# Side-chain swaps in a minibinder against a Campylobacterales ferredoxin

The target is a ferredoxin from Campylobacterales: MFKIVVQDRCACFIKSDLENNLEFSSKDDALTKAIEMKNIMNRSFCKKHSFELQEMFNNFIIKFYKEEQKTYCCGNGCCM

The starting design is a helical minibinder of 90 residues: SLAAAARRMRRIRDRLRTFFTTLMNMAESDETRRVLREYDRHVRAGNIRAIRKAVRIYRRAERMARRNPGSLSQADARELLRLMKRELAN

Computed backbone of the complex, before any changes:
């Protein structure tokens, strides 16, 4: 059994129709859905956060993309 | 350097956090879930002893998964959680 887990849930995710903790019997089905969810989250959310997909054992984890030590991409609203 | 060590520690703690999420999905009791949350709390706080214990258990999980590429059975998860409970009590 394979599970899709959104580890880092921002306000946009909470307000979205996306489901957490989805379960699949097929690894390929779970992976396909997890990629779809990650892409929706990266395309349709406010873009304050970026999301990455990590497989760990029986789980597909969607989590915040890890920031570099320094961020310099912000205009007047500094990215932290 | 100090900055490089801090980056490595952040990567270790992030990987452990994901590992605890994975085991939480396989936990069969409220007691086991409480143990996982306690480890997560210690790791997030930077408790070096707890981090070292968790890394040892994570490395055990990697060895188990090699027999079943990228996967842990429920029996494997039970064994890992038993070990985590024992290490926490020490």
């Amino acid at each position: 059994m394979f599970k899709i887990v959104v580890q880092d849930r921002c306000a946009c995710f909470i307000k979205s129709d996306l489901e957490n903790n989805l379960e699949f019997s097929s690894k390929d089905d779970a992976l396909t859905k997890a990629i779809e969810m990650k892409n929706i989250m990266n395309r349709s959310f406010c873009k304050k956060h970026s999301f990455e997909l990590q497989e760990m054992f029986n789980n597909f984890i969607i989590k915040f993309y890890k920031e570099e030590q320094k961020t310099y991409c912000c205009g007047n609203g500094c990215c932290m | 350097s100090l900055a490089a060590a801090a980056r490595r520690m952040r990567r270790i703690r992030d990987r452990l956090r994901t590992f605890f999420t994975t085991l939480m999905n396989m936990a069969e009791s409220d007691e086991t879930r409480r143990v996982l949350r306690e480890y997560d709390r210690h790791v997030r706080a930077g408790n070096i002893r707890a981090i070292r214990k968790a890394v040892r258990i994570y490395r055990r999980a990697e060895r188990m998964a090699r027999r079943n590429p990228g996967s842990l059975s429920q029996a494997d998860a039970r064994e890992l959680l038993r070990l985590m409970k024992r290490e926490l009590a020490n």

The site on the target comprises strand residues K3, V5, N21, Q54, M56, N59, I61 and K63 and loop residues Q7, D8, F57 and N58. Every structure and binding outcome here is computed, and none is measured.

Each design is made from the best one so far, the parent, and its swaps are kept only if it improves on that parent. The starting binder cannot be placed on the target with confidence.

## Design 1: A61L

A61L is predicted to underperform the parent. Leucine adds hydrophobic bulk to helix 3 of the binder, but neither version docks reliably, so we cannot point to a particular clash.

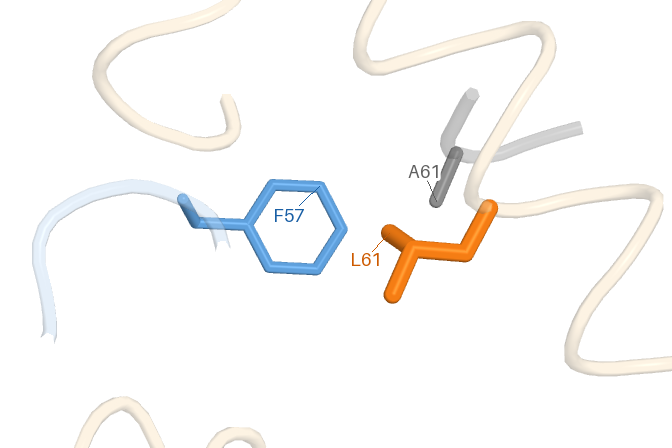
A61L is shown with target F57, with the old side chain in gray, the new one in orange and the target in blue. Each close-up shows one of several predicted models, with close polar atoms joined by dashes; the text counts only contacts that most of the models share.

## Design 2: R11Q

R11Q is affinity-neutral in the model. Helix 1 gives up a positive charge for a neutral amide, and the binder's placement stays uncertain.

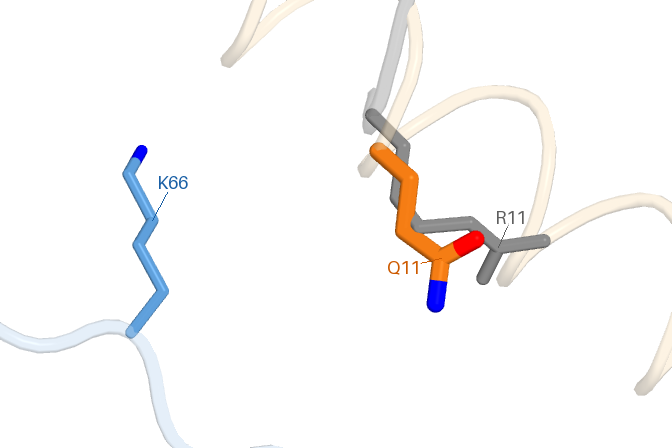
R11Q is shown with target K66.

## Design 3: R11Q/S71T

With R11Q/S71T, the binder is expected to bind about as tightly as the parent. Threonine keeps the hydroxyl at loop position 71 and adds a methyl group, with no evident benefit alongside Q11.

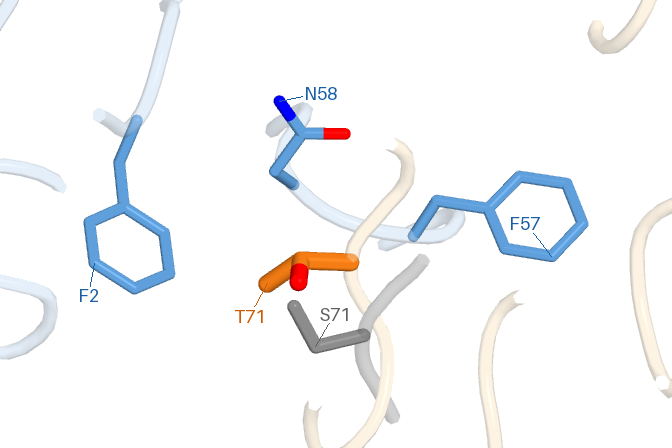
S71T is shown with target F2, F57 and N58.

## Design 4: L72N

Relative to the parent, L72N is predicted to bind about the same. A hydrophobic loop residue turns polar, but with no dependable pose this says little about what an interface would need there.

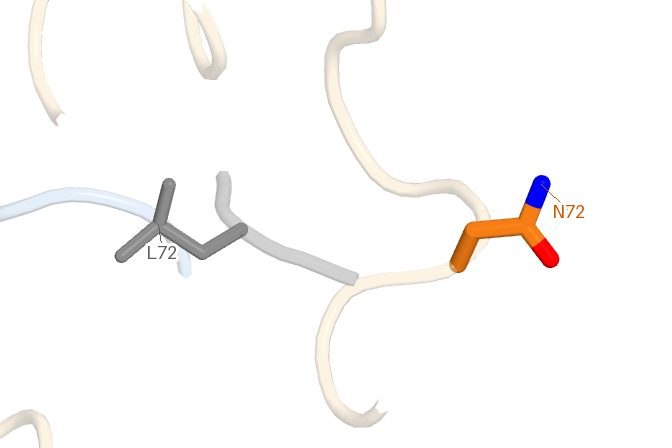
L72N is shown with the old binder laid onto the new pose and no target residue close enough to draw.

## Design 5: D14E/N25Q

D14E/N25Q leaves the modelled binder about as sticky toward the target as before. Both helix 1 side chains grow by a methylene and keep their chemistry, and the extra reach does not settle the docking.

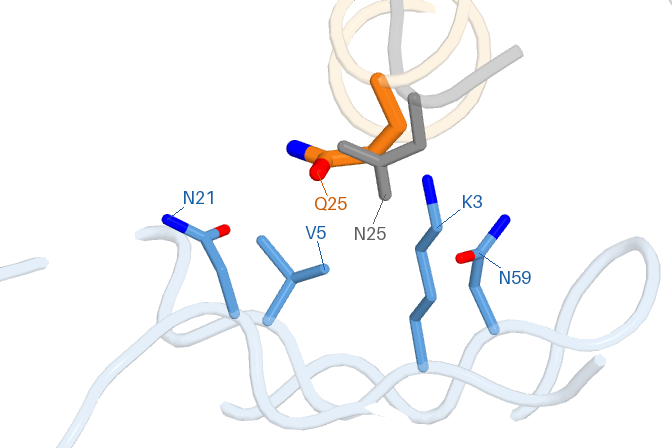
N25Q is shown with target K3, V5, N21 and N59.

## Design 6: A61F/L72Y

Against the parent, A61F/L72Y lowers predicted affinity. Aromatic rings enter helix 3 and the loop, with no trustworthy contacts to explain the loss. Enlarging A61 again accompanies a decline, although the tyrosine may contribute.

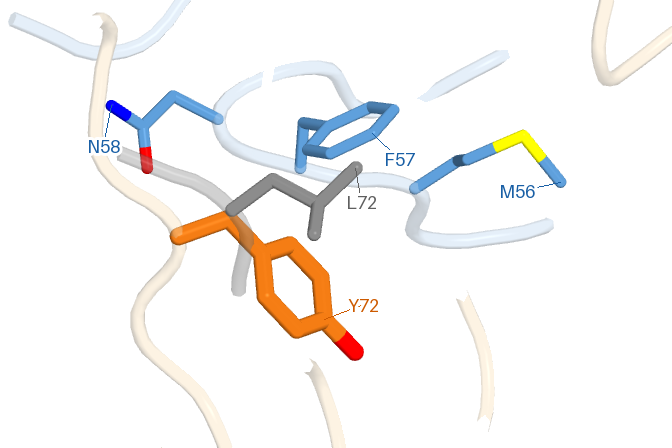
L72Y is shown with target M56, F57 and N58, with the old binder laid onto the new pose.

## Design 7: R10N/S71V

R10N/S71V roughly matches the parent in the prediction. Removing a charge from helix 1 and a hydroxyl from the loop leaves the complex poorly defined.

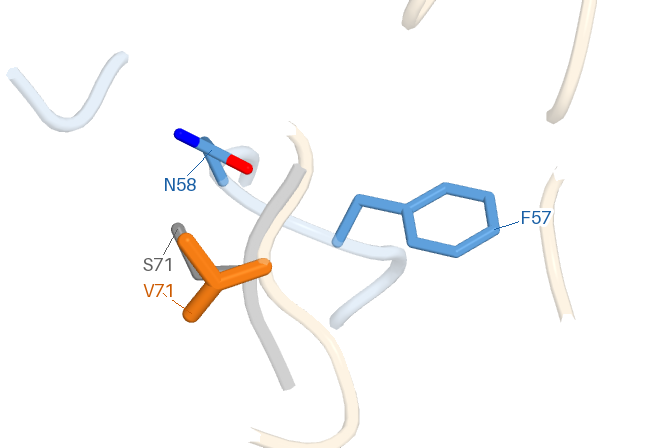
S71V is shown with target F57 and N58.

## Design 8: R15L/T22D

R15L/T22D is computed to be an affinity-reducing change. Helix 1 loses a positive charge and gains a negative one. Without a credible pose, we cannot say whether either swap offends the target or disturbs the helix itself.

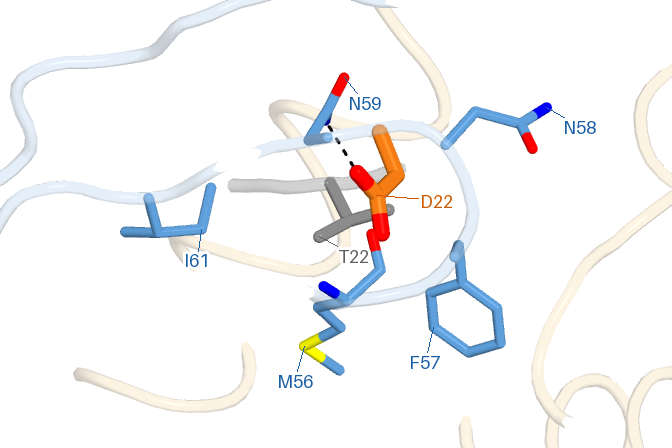
T22D is shown with target M56, F57, N58, N59 and I61.

## Design 9: F19I/A65S

With F19I/A65S, the binder is expected to bind less tightly. Helix 1 loses an aromatic ring and helix 3 gains a hydroxyl, but the docking is too uncertain to supply a reason. The starting sequence is still the parent.

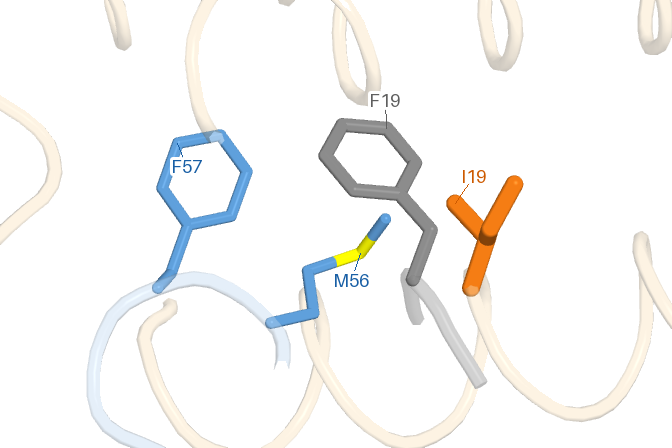
F19I is shown with target M56 and F57.

## Design 10: L2P/G70R

L2P/G70R is predicted to bind better than the parent, and both swaps are carried forward. The binder now has a pose we can interpret. P2, at the start of helix 1, makes no consistent contact with the target, while R70 in the loop only grazes target F57 and N58. These contacts hardly explain the gain, which may be indirect and cannot be assigned to either swap.

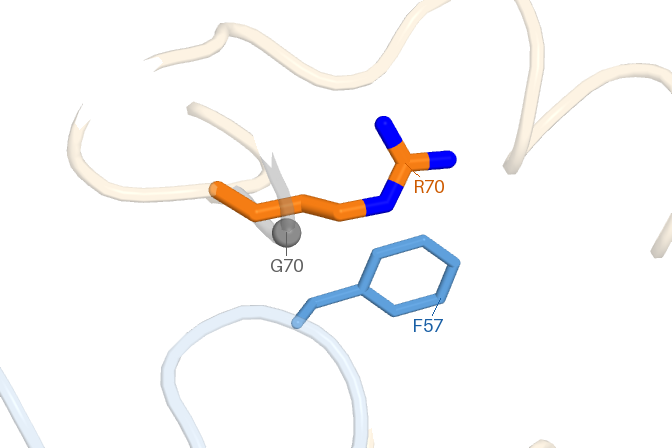
G70R is shown with target F57.

## Design 11: R11E/A65I

R11E/A65I makes the modelled binder less sticky. In the parent, R11 has no lasting target contact, whereas A65 on helix 3 lies against target F57. The variant loses its defined pose. Isoleucine may be too large for the space beside that ring, though the charge reversal at binder position 11 could also matter.

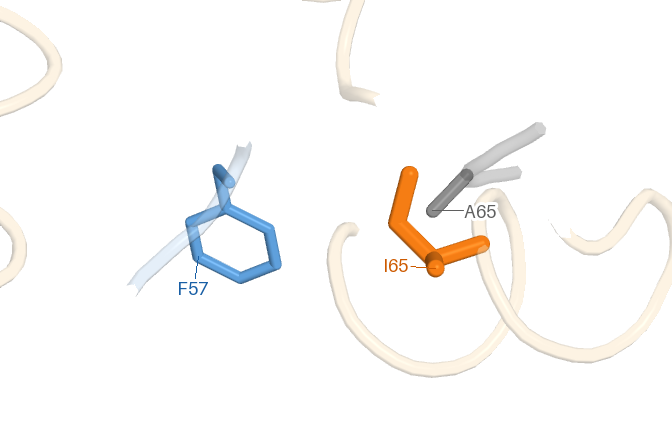
A65I is shown with target F57.

## Design 12: E62G/L72H

With the parent as baseline, E62G/L72H lowers computed affinity. Binder L72 rests on target F57 and E62 brushes it, but after the swaps the placement becomes unreliable. Glycine may loosen helix 3, and the more polar histidine may cover the ring less well than leucine.

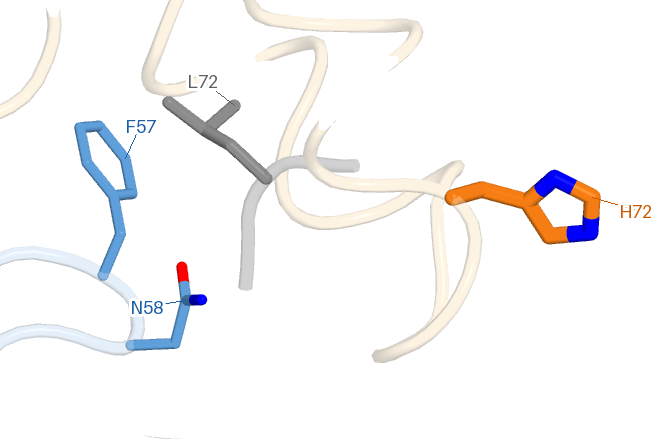
L72H is shown with target F57 and N58, with the variant laid onto the parent's pose.

## Design 13: D14S/T22I

D14S/T22I is predicted to outperform the parent by a wide margin, and it becomes the new parent. Both positions lie on helix 1. Binder D14 forms salt bridges with target K63 and K66 but also sits near the negative charge of target E52. Serine trades those bridges for a hydrogen bond to K63 and presumably relieves the repulsion.

Binder T22 packs against target M56 and N59. Isoleucine keeps both and also reaches I61, plausibly a better match for this hydrophobic patch of strand.

The surrounding interface shifts too. Binder R15 gains packing against target M56, binder E62 settles against target F57, and binder N25 hydrogen-bonds to target N21. Meanwhile, binder R17 loses its salt bridge to target D8, and binder F19 leaves M56. Either swap, or both, could drive the gain.

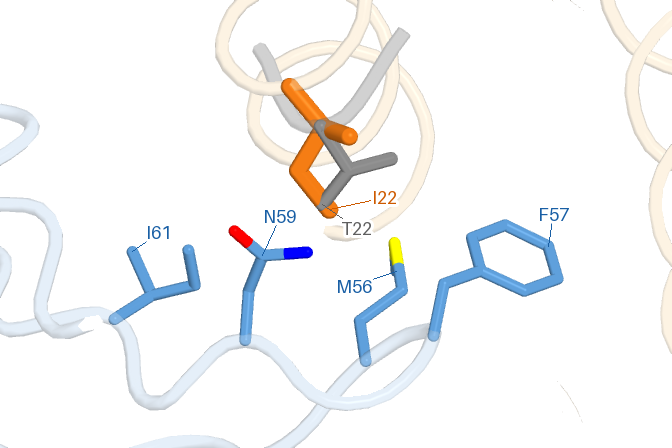
T22I is shown with target M56, F57, N59 and I61.

## Design 14: L72P

L72P is essentially affinity-neutral in the model and is not kept. Proline lies against target F57 as leucine does, suggesting that a compact nonpolar side chain covers the ring adequately from this loop.

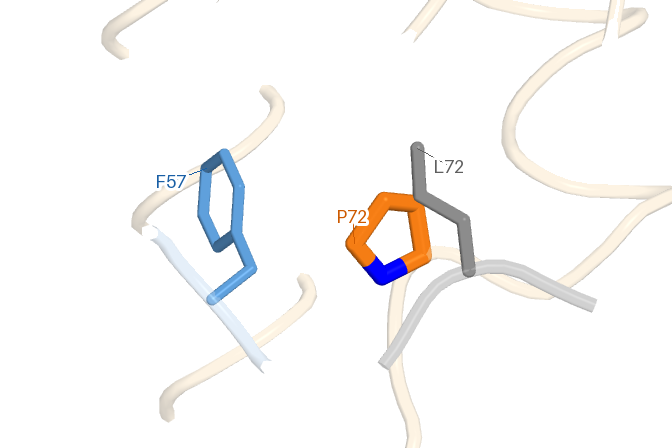
L72P is shown with target F57.

## Design 15: R17A/F19M

With R17A/F19M, the binder is expected to bind less tightly. On helix 1, position 17 still skims target Q7 and position 19 still meets target F57. Binder A65, N68 and R70 even gain backbone hydrogen bonds to target N58, so the contacts do not account for the decline. Methionine may be a poorer partner for F57 than another aromatic ring, but the loss of arginine could equally be responsible.

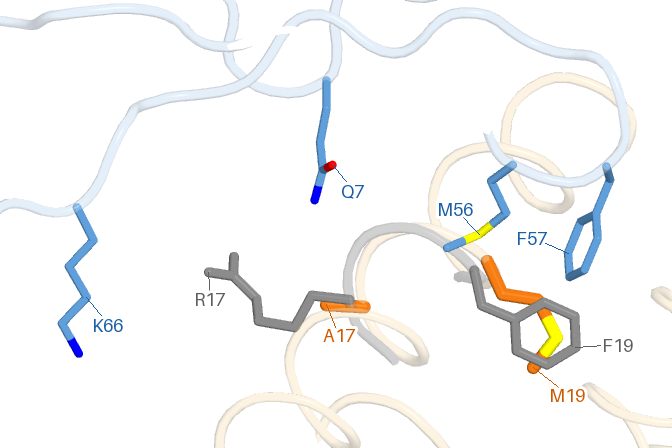
R17A/F19M is shown with target Q7, M56, F57 and K66.

## Design 16: R7D/T18F

Relative to the parent, R7D/T18F is predicted to bind far worse. On helix 1, R7 has no stable target contact, but T18 hydrogen-bonds to target Q7 and K63 while packing against M56 and I61. The variant no longer docks convincingly. Phenylalanine cannot make those side-chain hydrogen bonds and needs much more room, making it the likelier culprit, although R7D is not tested separately.

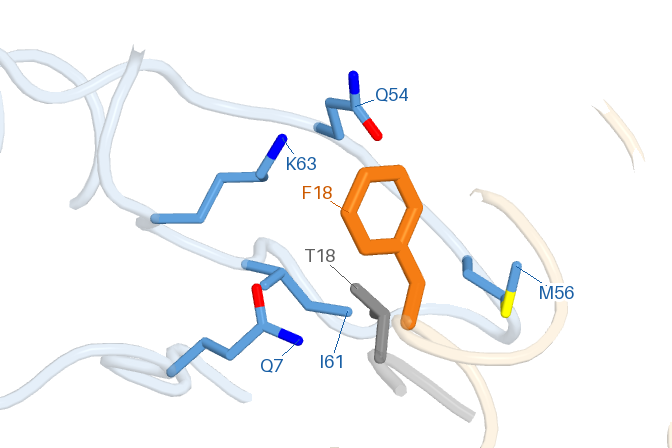
T18F is shown with target Q7, Q54, M56, I61 and K63.

## Design 17: R70G

R70G makes the modelled binder neither appreciably more nor less sticky, so the parent keeps R70. Glycine, like arginine, only grazes target F57 and N58, and a salt bridge appears between binder R10 and target E68. The arginine at 70 seems dispensable in this background, which does not prove that L2P alone produced the earlier gain.

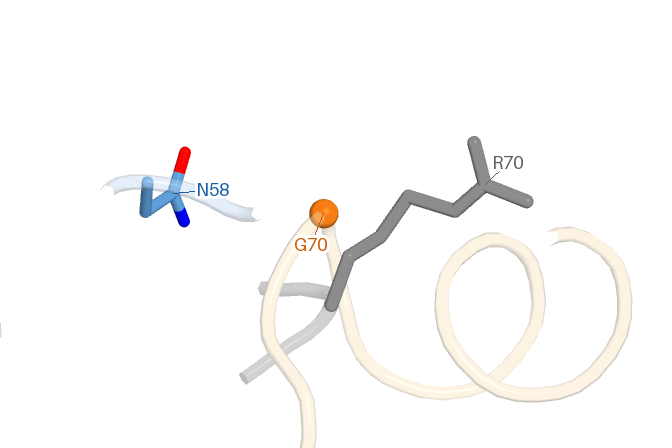
R70G is shown with target N58.

## Design 18: A61L/E62W

Against the parent, A61L/E62W sharply lowers predicted affinity. Both original helix 3 residues pack against target F57, and with both enlarged the binder loses its reliable placement. Crowding around the ring is a reasonable inference. It agrees with the decline for A61L alone in the starting sequence, though tryptophan's share is unknown.

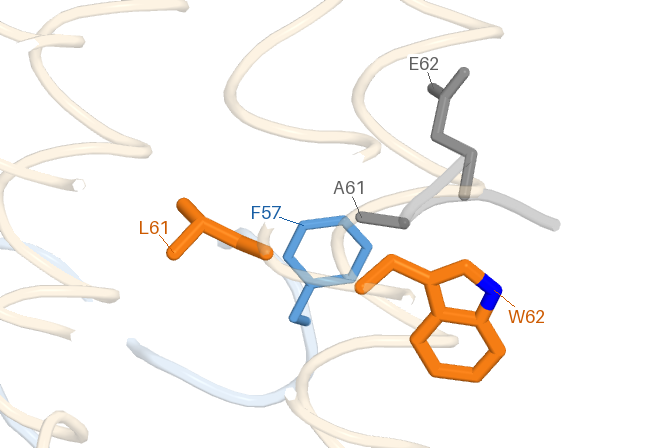
A61L/E62W is shown with target F57, with the variant laid onto the parent's pose.

## Design 19: T18N

T18N outperforms the parent in the prediction and is carried forward. Asparagine preserves threonine's hydrogen bonds to target Q7 and K63 and its packing against M56 and I61, and it adds a hydrogen bond to target Q54. Next door, binder R17 now packs against target Q7 and hydrogen-bonds to it, including through the backbone.

As this is a single swap, the gain belongs to it. The amide reaches farther than threonine's hydroxyl and carries separate donor and acceptor groups, which probably suits the surrounding polar side chains.

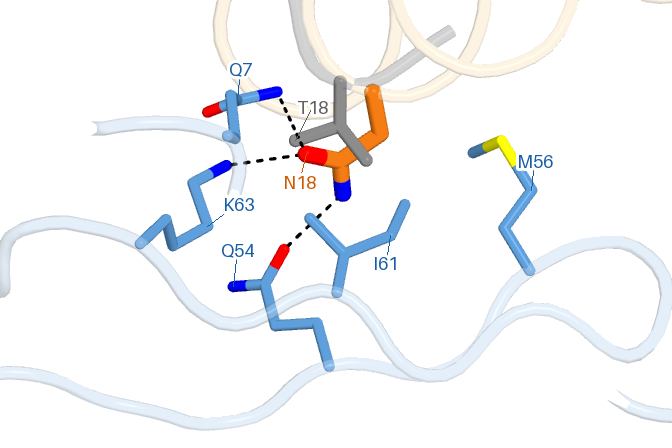
T18N is shown with target Q7, Q54, M56, I61 and K63.

## The final design: L2P/D14S/T18N/T22I/G70R

The best overall is design 19: SPAAAARRMRRIRSRLRNFFTILMNMAESDETRRVLREYDRHVRAGNIRAIRKAVRIYRRAERMARRNPRSLSQADARELLRLMKRELAN

It is predicted to bind far better than the starting sequence, and its interface is modelled with confidence.

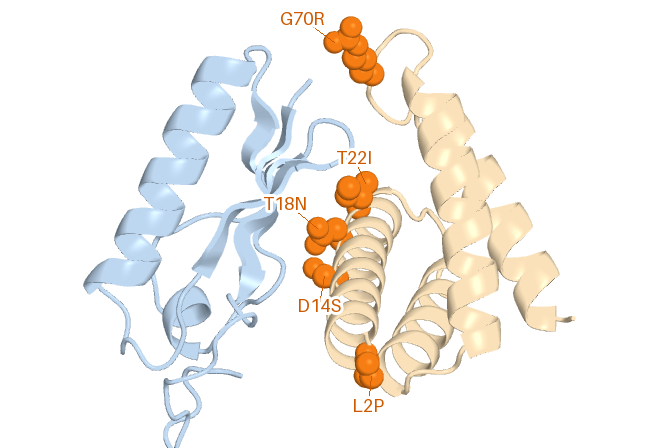
The final complex is shown with the target in pale blue, the binder in pale orange and the side chains that differ from the start as orange spheres.

## What this target wants from a binder

Along helix 1, the predictions favor neutral hydrogen-bonding residues beside a hydrophobic contact. The clearest evidence is for binder N18, whose compact amide links target Q7, Q54 and K63. Binder S14 and I22 are favored as a pair, offering a small hydroxyl to target K63 and an aliphatic surface to target M56, F57, N59 and I61. In the final model, binder R17 and T21 also hydrogen-bond to target Q7, R17 forms a salt bridge with target D8, and binder N25 hydrogen-bonds to target N21.

The predictions also favor a close fit around target F57, supplied by binder F19, I22, Y58, A61, E62, A65 and L72. Alanine is preferred at 61 and 65 over the replacements tried. The binder's loop is more forgiving, accepting proline at 72 or glycine at 70.

The changes to avoid are added bulk on the helix 3 face that meets F57, a large aromatic at binder position 18, and the joint loss of R17 and F19. Most of these warnings come from paired swaps, so they apply more firmly to the combinations than to any one residue.